# Side-chain swaps in a minibinder for a YbaK domain

The target is a bacterial YbaK/prolyl-tRNA synthetase associated region, possibly one domain of a larger protein.

Target sequence: MNDIYKILKDLGISFKEYNHPAVFTVEEALLHKGEIDGAKIKNLFLRNKKGDKHFLFITDAFKDIDLKKLSEVTGERKLGFASLERLQKYLKLTPGSVSPLGIINDVSKEVTILLDKELLYNNDKLNFHPNINTSTIQISKDDFYKFLRWAGNEVKEIEI

The site spans strands carrying Lys40 to Leu44 and Leu79 to Phe81, nearby helices, and loops including Ala61 to Ile65 and Thr94 to Val98. The binder has 84 residues and three helices.

Starting binder: HKLSKKEKKRRKEIIKILEEILKIIDKIEKLEKEGKEEELEKAESEFMKKYNKLEKLLGYKFYDLQLEPVKFLAKAFIKALKKQ

Co-folded model of the target and the binder:
């Protein structure tokens, strides 16, 4: 199993880490009085209608999500929620711990990342769970792109 | 401290939406197993509408949007809100 901390270190990516009780909401994370600035991320693991394509949609935690619009923008006939079985199969993650950093577990590069352009335009720092929900790490936008290039999955930057 | 009339109404509204979300999640799980993709798409759209409304009423945003975490939290919130 690859350790996300080792991968970030090997890539020369600096990060700040904040430990906290398990949290499922942005508001819970903020109650710990951390000085965590930067974007708060919302993740959706999705599939197309046929079930042969999988997507990890990454957007601002405060954006309302519209699956029909997302389907239109991506050119898929229908995007729906991927099951827990698919989440475990492709990303080896549990609910509540999903993050773009979990893409390291997709060794066959079958998951496409759908990256909200507005999120990246508005923020220079991004906050992620490092595949556990008791920690949050912050990395720069430029280092996030560096991580994605290293991971090698297809990335589609979209307007939504 | 006693809840105001406005706060009692808000709490009932949150409980109602949480219960509706649980029903929709159960429906989505059944439709997925049955392979009824058109009905599934409609149920997932309905879920998203209520989920967005729930986040607005709660004043909270979730880090990931997966049916199982939402189901777990909905049950916990209903239990907590009814216990008072």

Nothing here is measured in a lab: the structures are computed, and each effect is judged by a prediction model's score for the interface. Every candidate is made from, and compared with, the best design so far, called the parent sequence.

## Y63I and L65R

Problem: What follows from making Y63I and L65R in the binder's loop between helices 2 and 3?

Solution: The candidate ranks worse, and both swaps are dropped. In the parent sequence, both positions form backbone hydrogen bonds with target Asn43, and binder Leu65 rests against target Leu44 and Phe81. The candidate's placement is too uncertain to read contacts from. A charged arginine probably suits that hydrophobic patch poorly, but neither swap is tested alone.

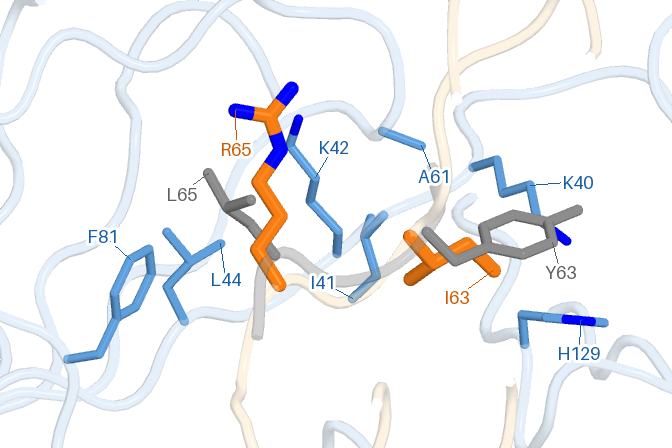
Y63I and L65R near target Lys42, Leu44, Phe81 and His129, with old side chains gray, new ones orange and target residues blue. Throughout, dashed lines are the polar contacts of just the one model drawn; the text follows the consensus of the predictions, so the two can differ.

## Y60H

Problem: Does Y60H, in the same loop, change the ranking?

Solution: It is predicted to be neutral, so the parent sequence stays. Binder Tyr60 lies against target Glu27, whereas histidine only grazes Ala29, Leu30 and Lys33. Contacts elsewhere are both gained and lost, and tyrosine itself seems inessential here.

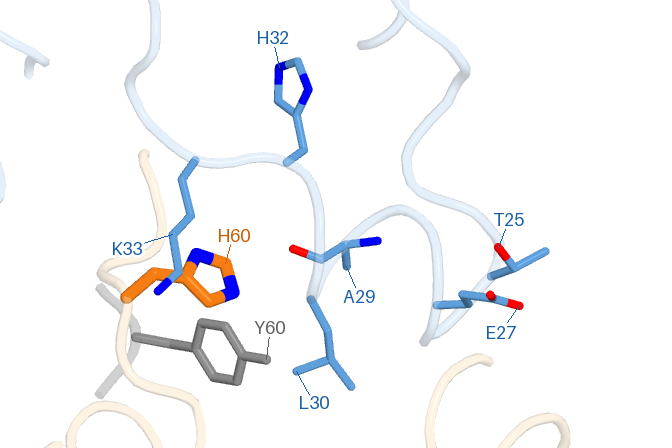
Y60H with target Glu27, Ala29, Leu30 and Lys33.

## M48R

Problem: How does the binder fare with M48R in helix 2?

Solution: It comes out behind in the prediction, and methionine stays. Binder Met48 nestles among target Ile65, Leu67 and Phe81; with arginine, the model finds no reliable arrangement. These nonpolar side chains likely welcome a flexible hydrophobic partner and offer little to offset a buried charge.

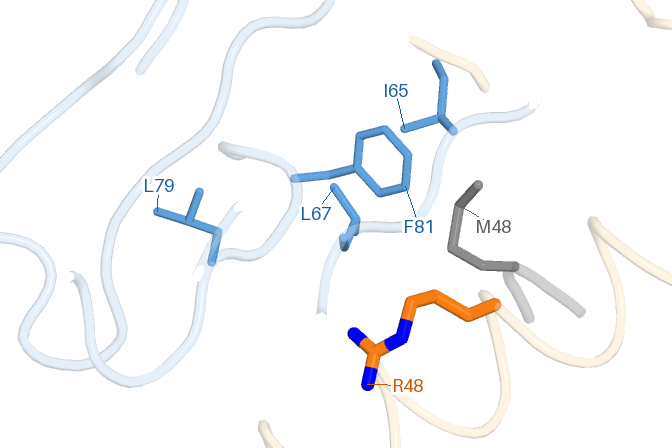
M48R beside target Ile65, Leu67 and Phe81.

## K61Y

Problem: What does the loop swap K61Y do?

Solution: This candidate ranks far better and becomes the parent sequence. Binder Lys61 makes a salt bridge with target Asp64, bonds through its backbone to Val26 and Glu27, and touches Ala61 and Phe62. Tyrosine gives up those polar links, keeps Ala61 and Phe62, and adds Lys40. Binder Glu55 also gains packing and a hydrogen bond with target Phe62. A broad aromatic ring plausibly fills this surface better and helps seat the neighboring helix.

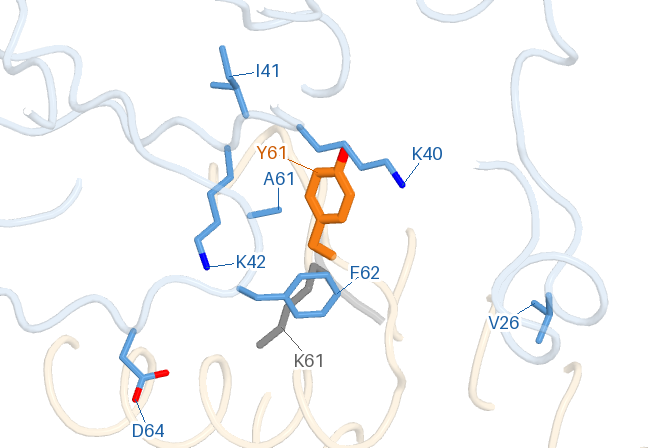
K61Y among target Val26, Lys40, Ala61, Phe62 and Asp64.

## E37R and E55Y

Problem: Where does a candidate with E37R and E55Y, both in helix 2, rank?

Solution: It is far inferior by the score and is set aside. In the parent sequence, binder Glu37 pairs with target Arg47 and Lys78, and binder Glu55 with Lys42. The candidate has no trustworthy docking. Both salt-bridging acids are gone, and the new arginine could repel its positive neighbors, though the two effects cannot be separated.

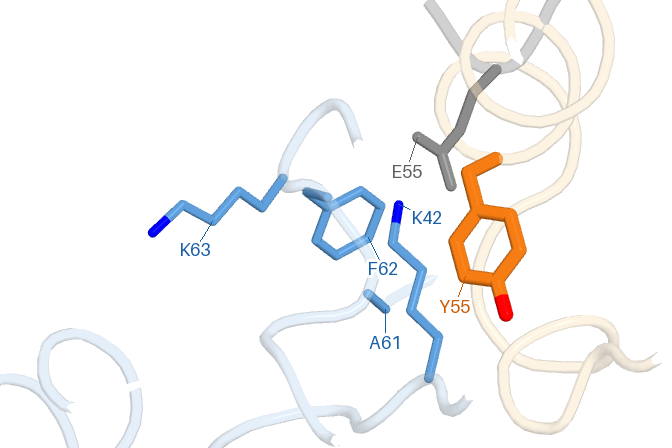
E55Y near target Lys42, Ala61, Phe62 and Lys63.

## L58S and Y63A

Problem: What happens with L58S in helix 2 and Y63A in the loop?

Solution: The pair is predicted to be beneficial, and both swaps enter the parent sequence. Binder position 58 only skims the target near Leu30, before and after. Binder Ala63 keeps the tyrosine's backbone bonds to target Asn43 and its contact with His129, so the ring appears dispensable. The contacts do not explain the gain or show which swap provides it.

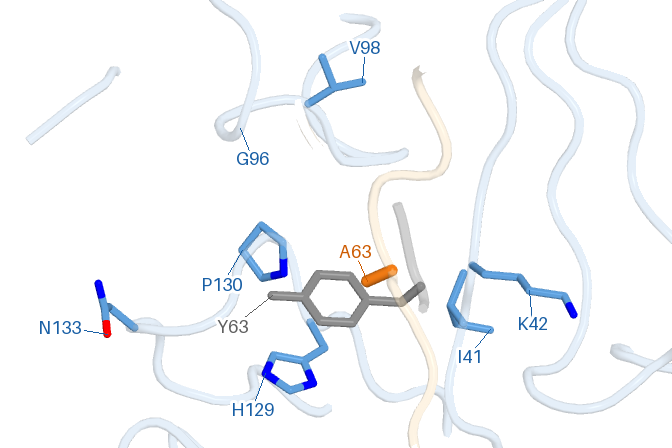
Y63A with target Ile41, Lys42, Val98 and His129.

## R10G and Y60I

Problem: How does R10G in helix 1 combine with Y60I in the loop?

Solution: The candidate ranks far worse, and neither swap is kept. Binder Arg10 just brushes target Val26, and glycine makes no lasting contact. Binder Ile60 touches target Ala29, as tyrosine does in this parent sequence. So little contact change leaves the drop unexplained. Glycine may destabilize the helix, or the branched isoleucine may strain the loop.

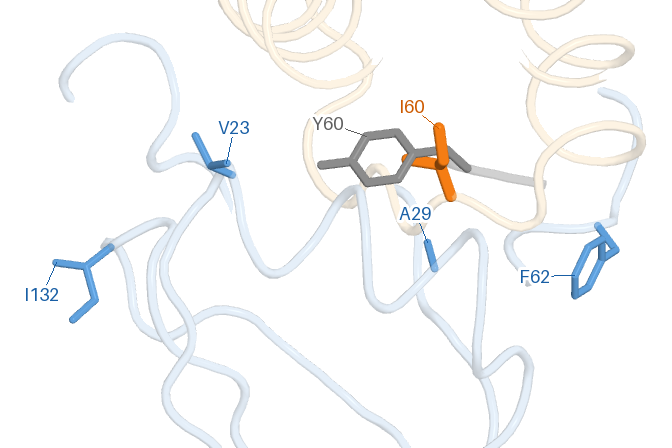
Y60I near target Val23, Ala29 and Phe62.

## R11Y and P69G

Problem: What is the effect of R11Y in helix 1 together with P69G in helix 3?

Solution: This candidate comes out ahead in the prediction and becomes the parent sequence. Binder Arg11 loses its salt bridge with target Glu27, and tyrosine finds no consistent partner. Binder Pro69 sits against target Pro95 and Gly96, which glycine hardly reaches, but binder Gln66 now meets Pro95. Added flexibility may let this segment settle, although neither swap can be credited alone.

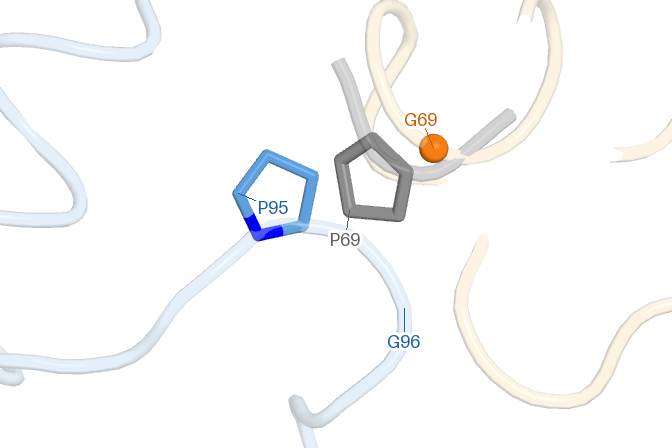
P69G opposite target Pro95 and Gly96.

## N52D and E55I

Problem: How do the helix 2 swaps N52D and E55I perform?

Solution: They are predicted to be strongly deleterious and are discarded. Binder Asp52 keeps the asparagine's hydrogen bond to the backbone of target Ile65 and gains a salt bridge with Lys42, but brings negative charge close to target Asp64. Binder Ile55 touches target Ala61 and Phe62, yet loses the glutamate's bonds to Lys42 and the Phe62 backbone. The binder shifts, and its Tyr61 leaves target Lys40 and Ala61. Repulsion, lost polar bonds or both may be responsible.

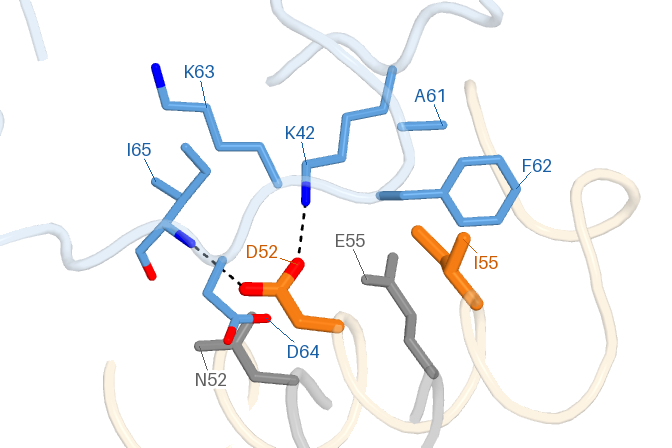
N52D and E55I with target Lys42, Phe62, Asp64 and Ile65.

## E55I and D64N

Problem: What if the binder's E55I is paired with the loop swap D64N?

Solution: The result is far inferior by the score, so the parent sequence stands. Binder Ile55 again lacks the salt bridge to target Lys42. Binder Asp64 hydrogen-bonds to the backbone of target Gly96, Ser97 and Val98; asparagine keeps only a backbone-to-backbone link to Val98 and turns toward Ile41, Asn43 and His129. The binder moves, perhaps because two polar anchors are disturbed at once.

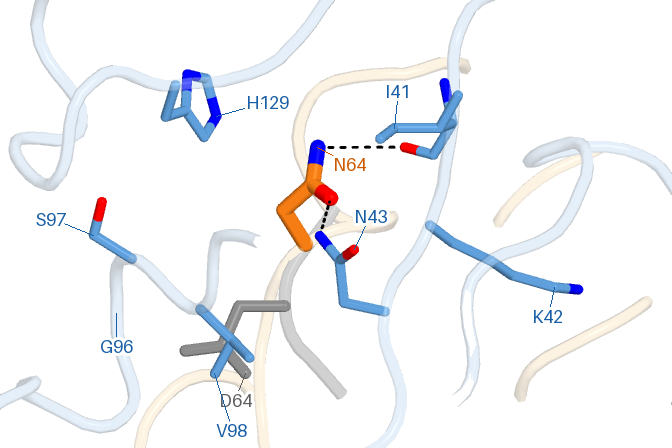
D64N with target Ile41, Asn43, Gly96, Ser97, Val98 and His129.

## D64N

Problem: What does the binder's D64N do by itself?

Solution: It ranks far worse and is not kept. A hydrogen bond to target Asn43 replaces the aspartate's bonds to Gly96, Ser97 and Val98. That loop probably acts as an anion nest, with backbone NH groups converging on a carboxylate. Asparagine has nearly the same shape, but it is neutral and replaces one accepting oxygen with a donor group.

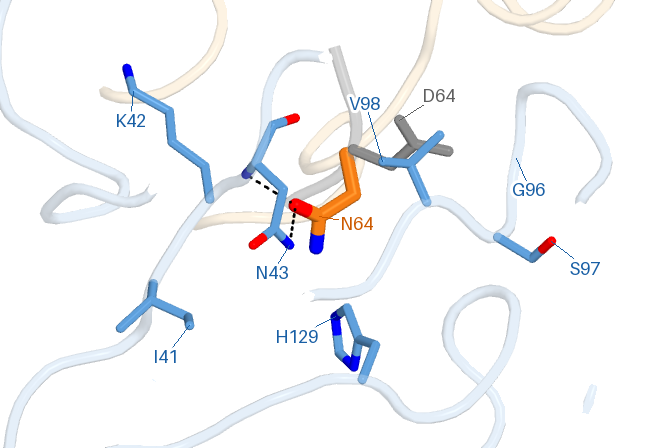
D64N beside target Asn43, Gly96, Ser97 and Val98.

## S45N and D64N

Problem: How does D64N fare alongside S45N in helix 2?

Solution: The candidate falls far behind in the prediction and is dropped. Binder Ser45 has no stable contact, and Asn45 only lightly meets target Leu67 and Lys68. Binder Asn64 leaves the Gly96 to Val98 loop for target His129, and the binder repositions. Losing the aspartate is probably enough to explain this.

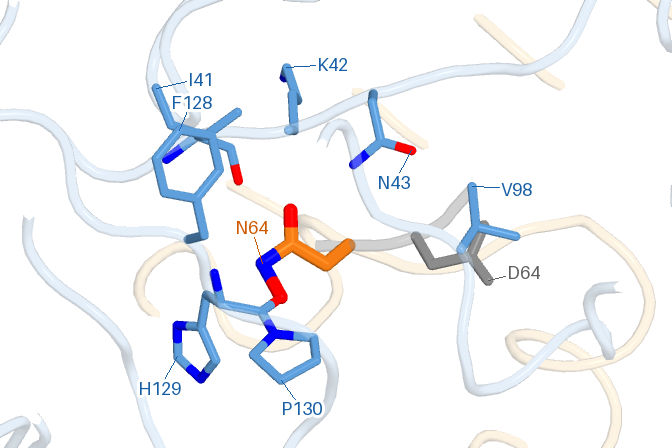
D64N near target Asn43, Val98 and His129.

## E38D and D64N

Problem: And how does D64N rank with E38D in helix 2?

Solution: This pair ranks worse, leaving the parent sequence unchanged. Binder Asp38 gains a salt bridge with target Lys78, which Glu38 does not engage, while binder Glu44 loses its own. Binder Asn64 touches target Val98 but makes none of the aspartate's hydrogen bonds. The drop is smaller than with D64N alone, though exchanging one salt bridge for another does not clearly explain why.

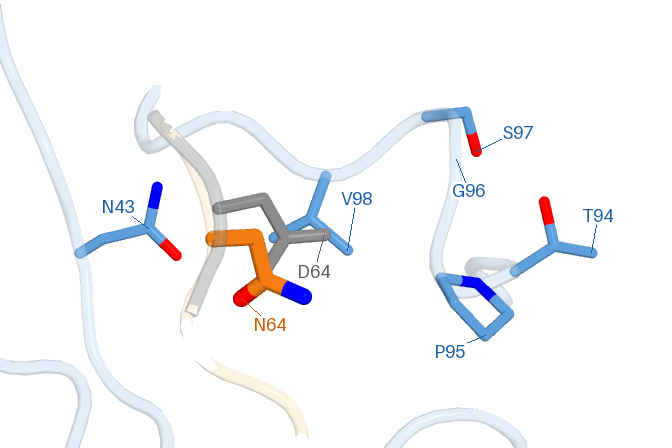
D64N with target Gly96, Ser97 and Val98.

## L40K and E55D

Problem: What comes of L40K and E55D, both in helix 2?

Solution: The prediction finds them strongly deleterious, and neither is carried forward. Binder Leu40 lies at the fringe of target Arg47 and Lys78. Lysine bonds to the backbone of target Phe81 but places positive charge near Arg47. Binder Asp55 still pairs with target Lys42, yet loses Phe62, presumably being too short. The binder shifts, and either repulsion or reduced reach could be the cause.

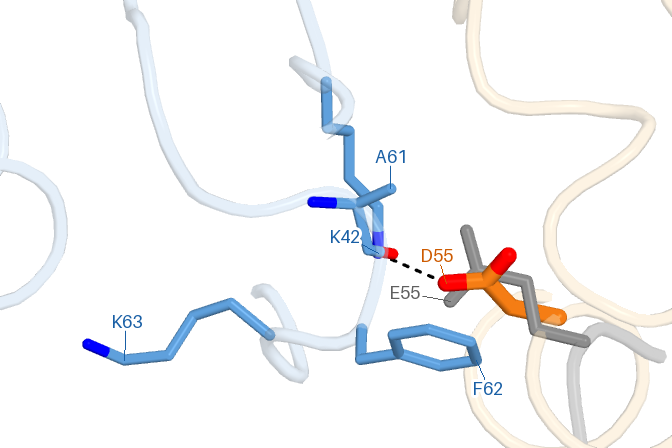
E55D near target Lys42 and Phe62.

## E13K

Problem: Does the charge reversal E13K in helix 1 matter?

Solution: The candidate ranks about level, so the parent sequence is retained. Neither side chain at binder position 13 makes persistent contact with the target. The salt bridge between binder Glu44 and target Lys78 disappears, suggesting it is not critical.

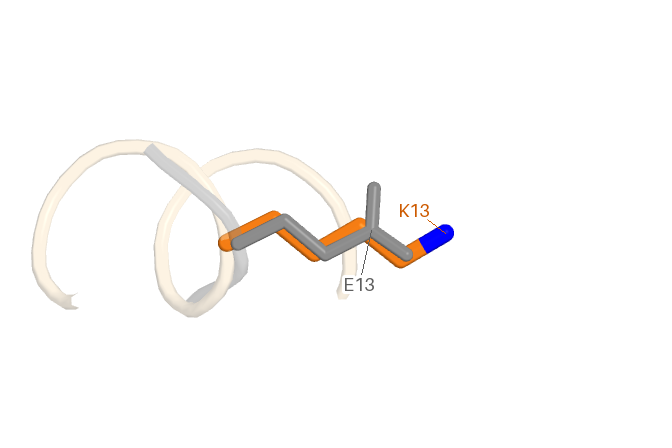
E13K, with no target residue close enough to draw.

## E38D and E41S

Problem: What do E38D and E41S in helix 2 do together?

Solution: They are predicted to be neutral and are not adopted. Binder Asp38 again pairs with target Lys78, while Ser41 largely gives up the glutamate's packing against it. Binder Glu37 and Glu44 both lose their bridges to Lys78, so this lysine seems to accept different acidic partners.

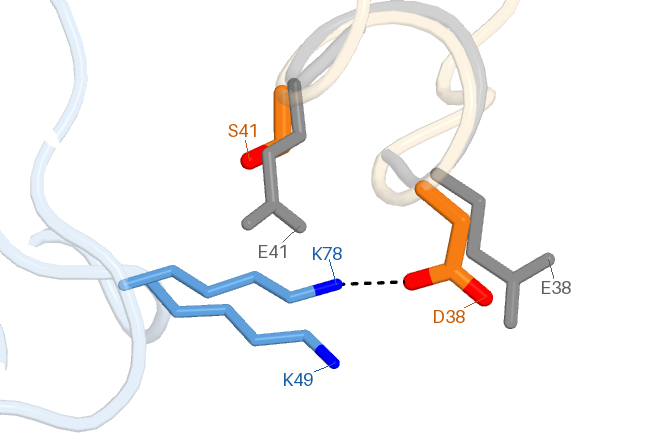
E38D and E41S with target Lys49 and Lys78.

## The best design

The overall best carries R11Y, L58S, K61Y, Y63A and P69G. It ranks far better than the start, with a confidently predicted interface.

Final binder: HKLSKKEKKRYKEIIKILEEILKIIDKIEKLEKEGKEEELEKAESEFMKKYNKLEKLSGYYFADLQLEGVKFLAKAFIKALKKQ

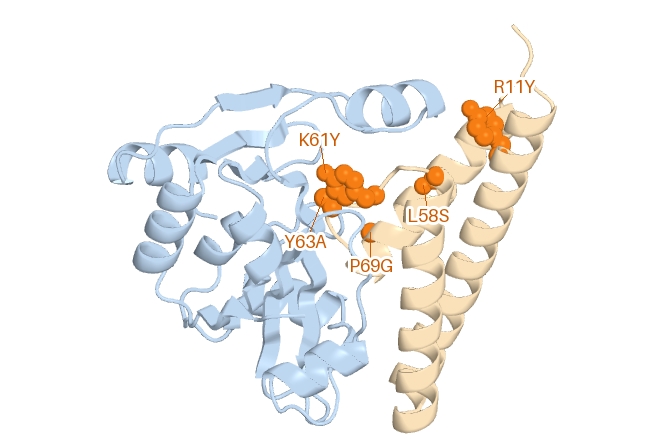
The whole final complex, with the target pale blue, the binder pale orange and side chains that differ from the start as orange spheres.

## What this target wants

The predictions favor an aspartate at binder position 64, facing the backbone of target Gly96 to Val98, and a tyrosine at 61, against target Lys40, Ala61 and Phe62. They also favor a hydrophobic residue such as methionine at binder position 48, among target Ile65, Leu67 and Phe81. Single swaps support all three preferences.

Paired swaps give less certain guidance. The favored binder has Glu55 reaching both Lys42 and Phe62 of the target, neutral Asn52 beside target Asp64, and acids such as Glu37 facing target Arg47 and Lys78. Binder positions 63 and 65 hold target Asn43 through their backbones, with alanine sufficient at 63 and leucine at 65 covering target Leu44.

The predictions argue against neutralizing binder Asp64 or putting charge into the hydrophobic patch. More tentatively, they disfavor shortening or replacing binder Glu55 and placing like charges beside target Arg47 or Asp64.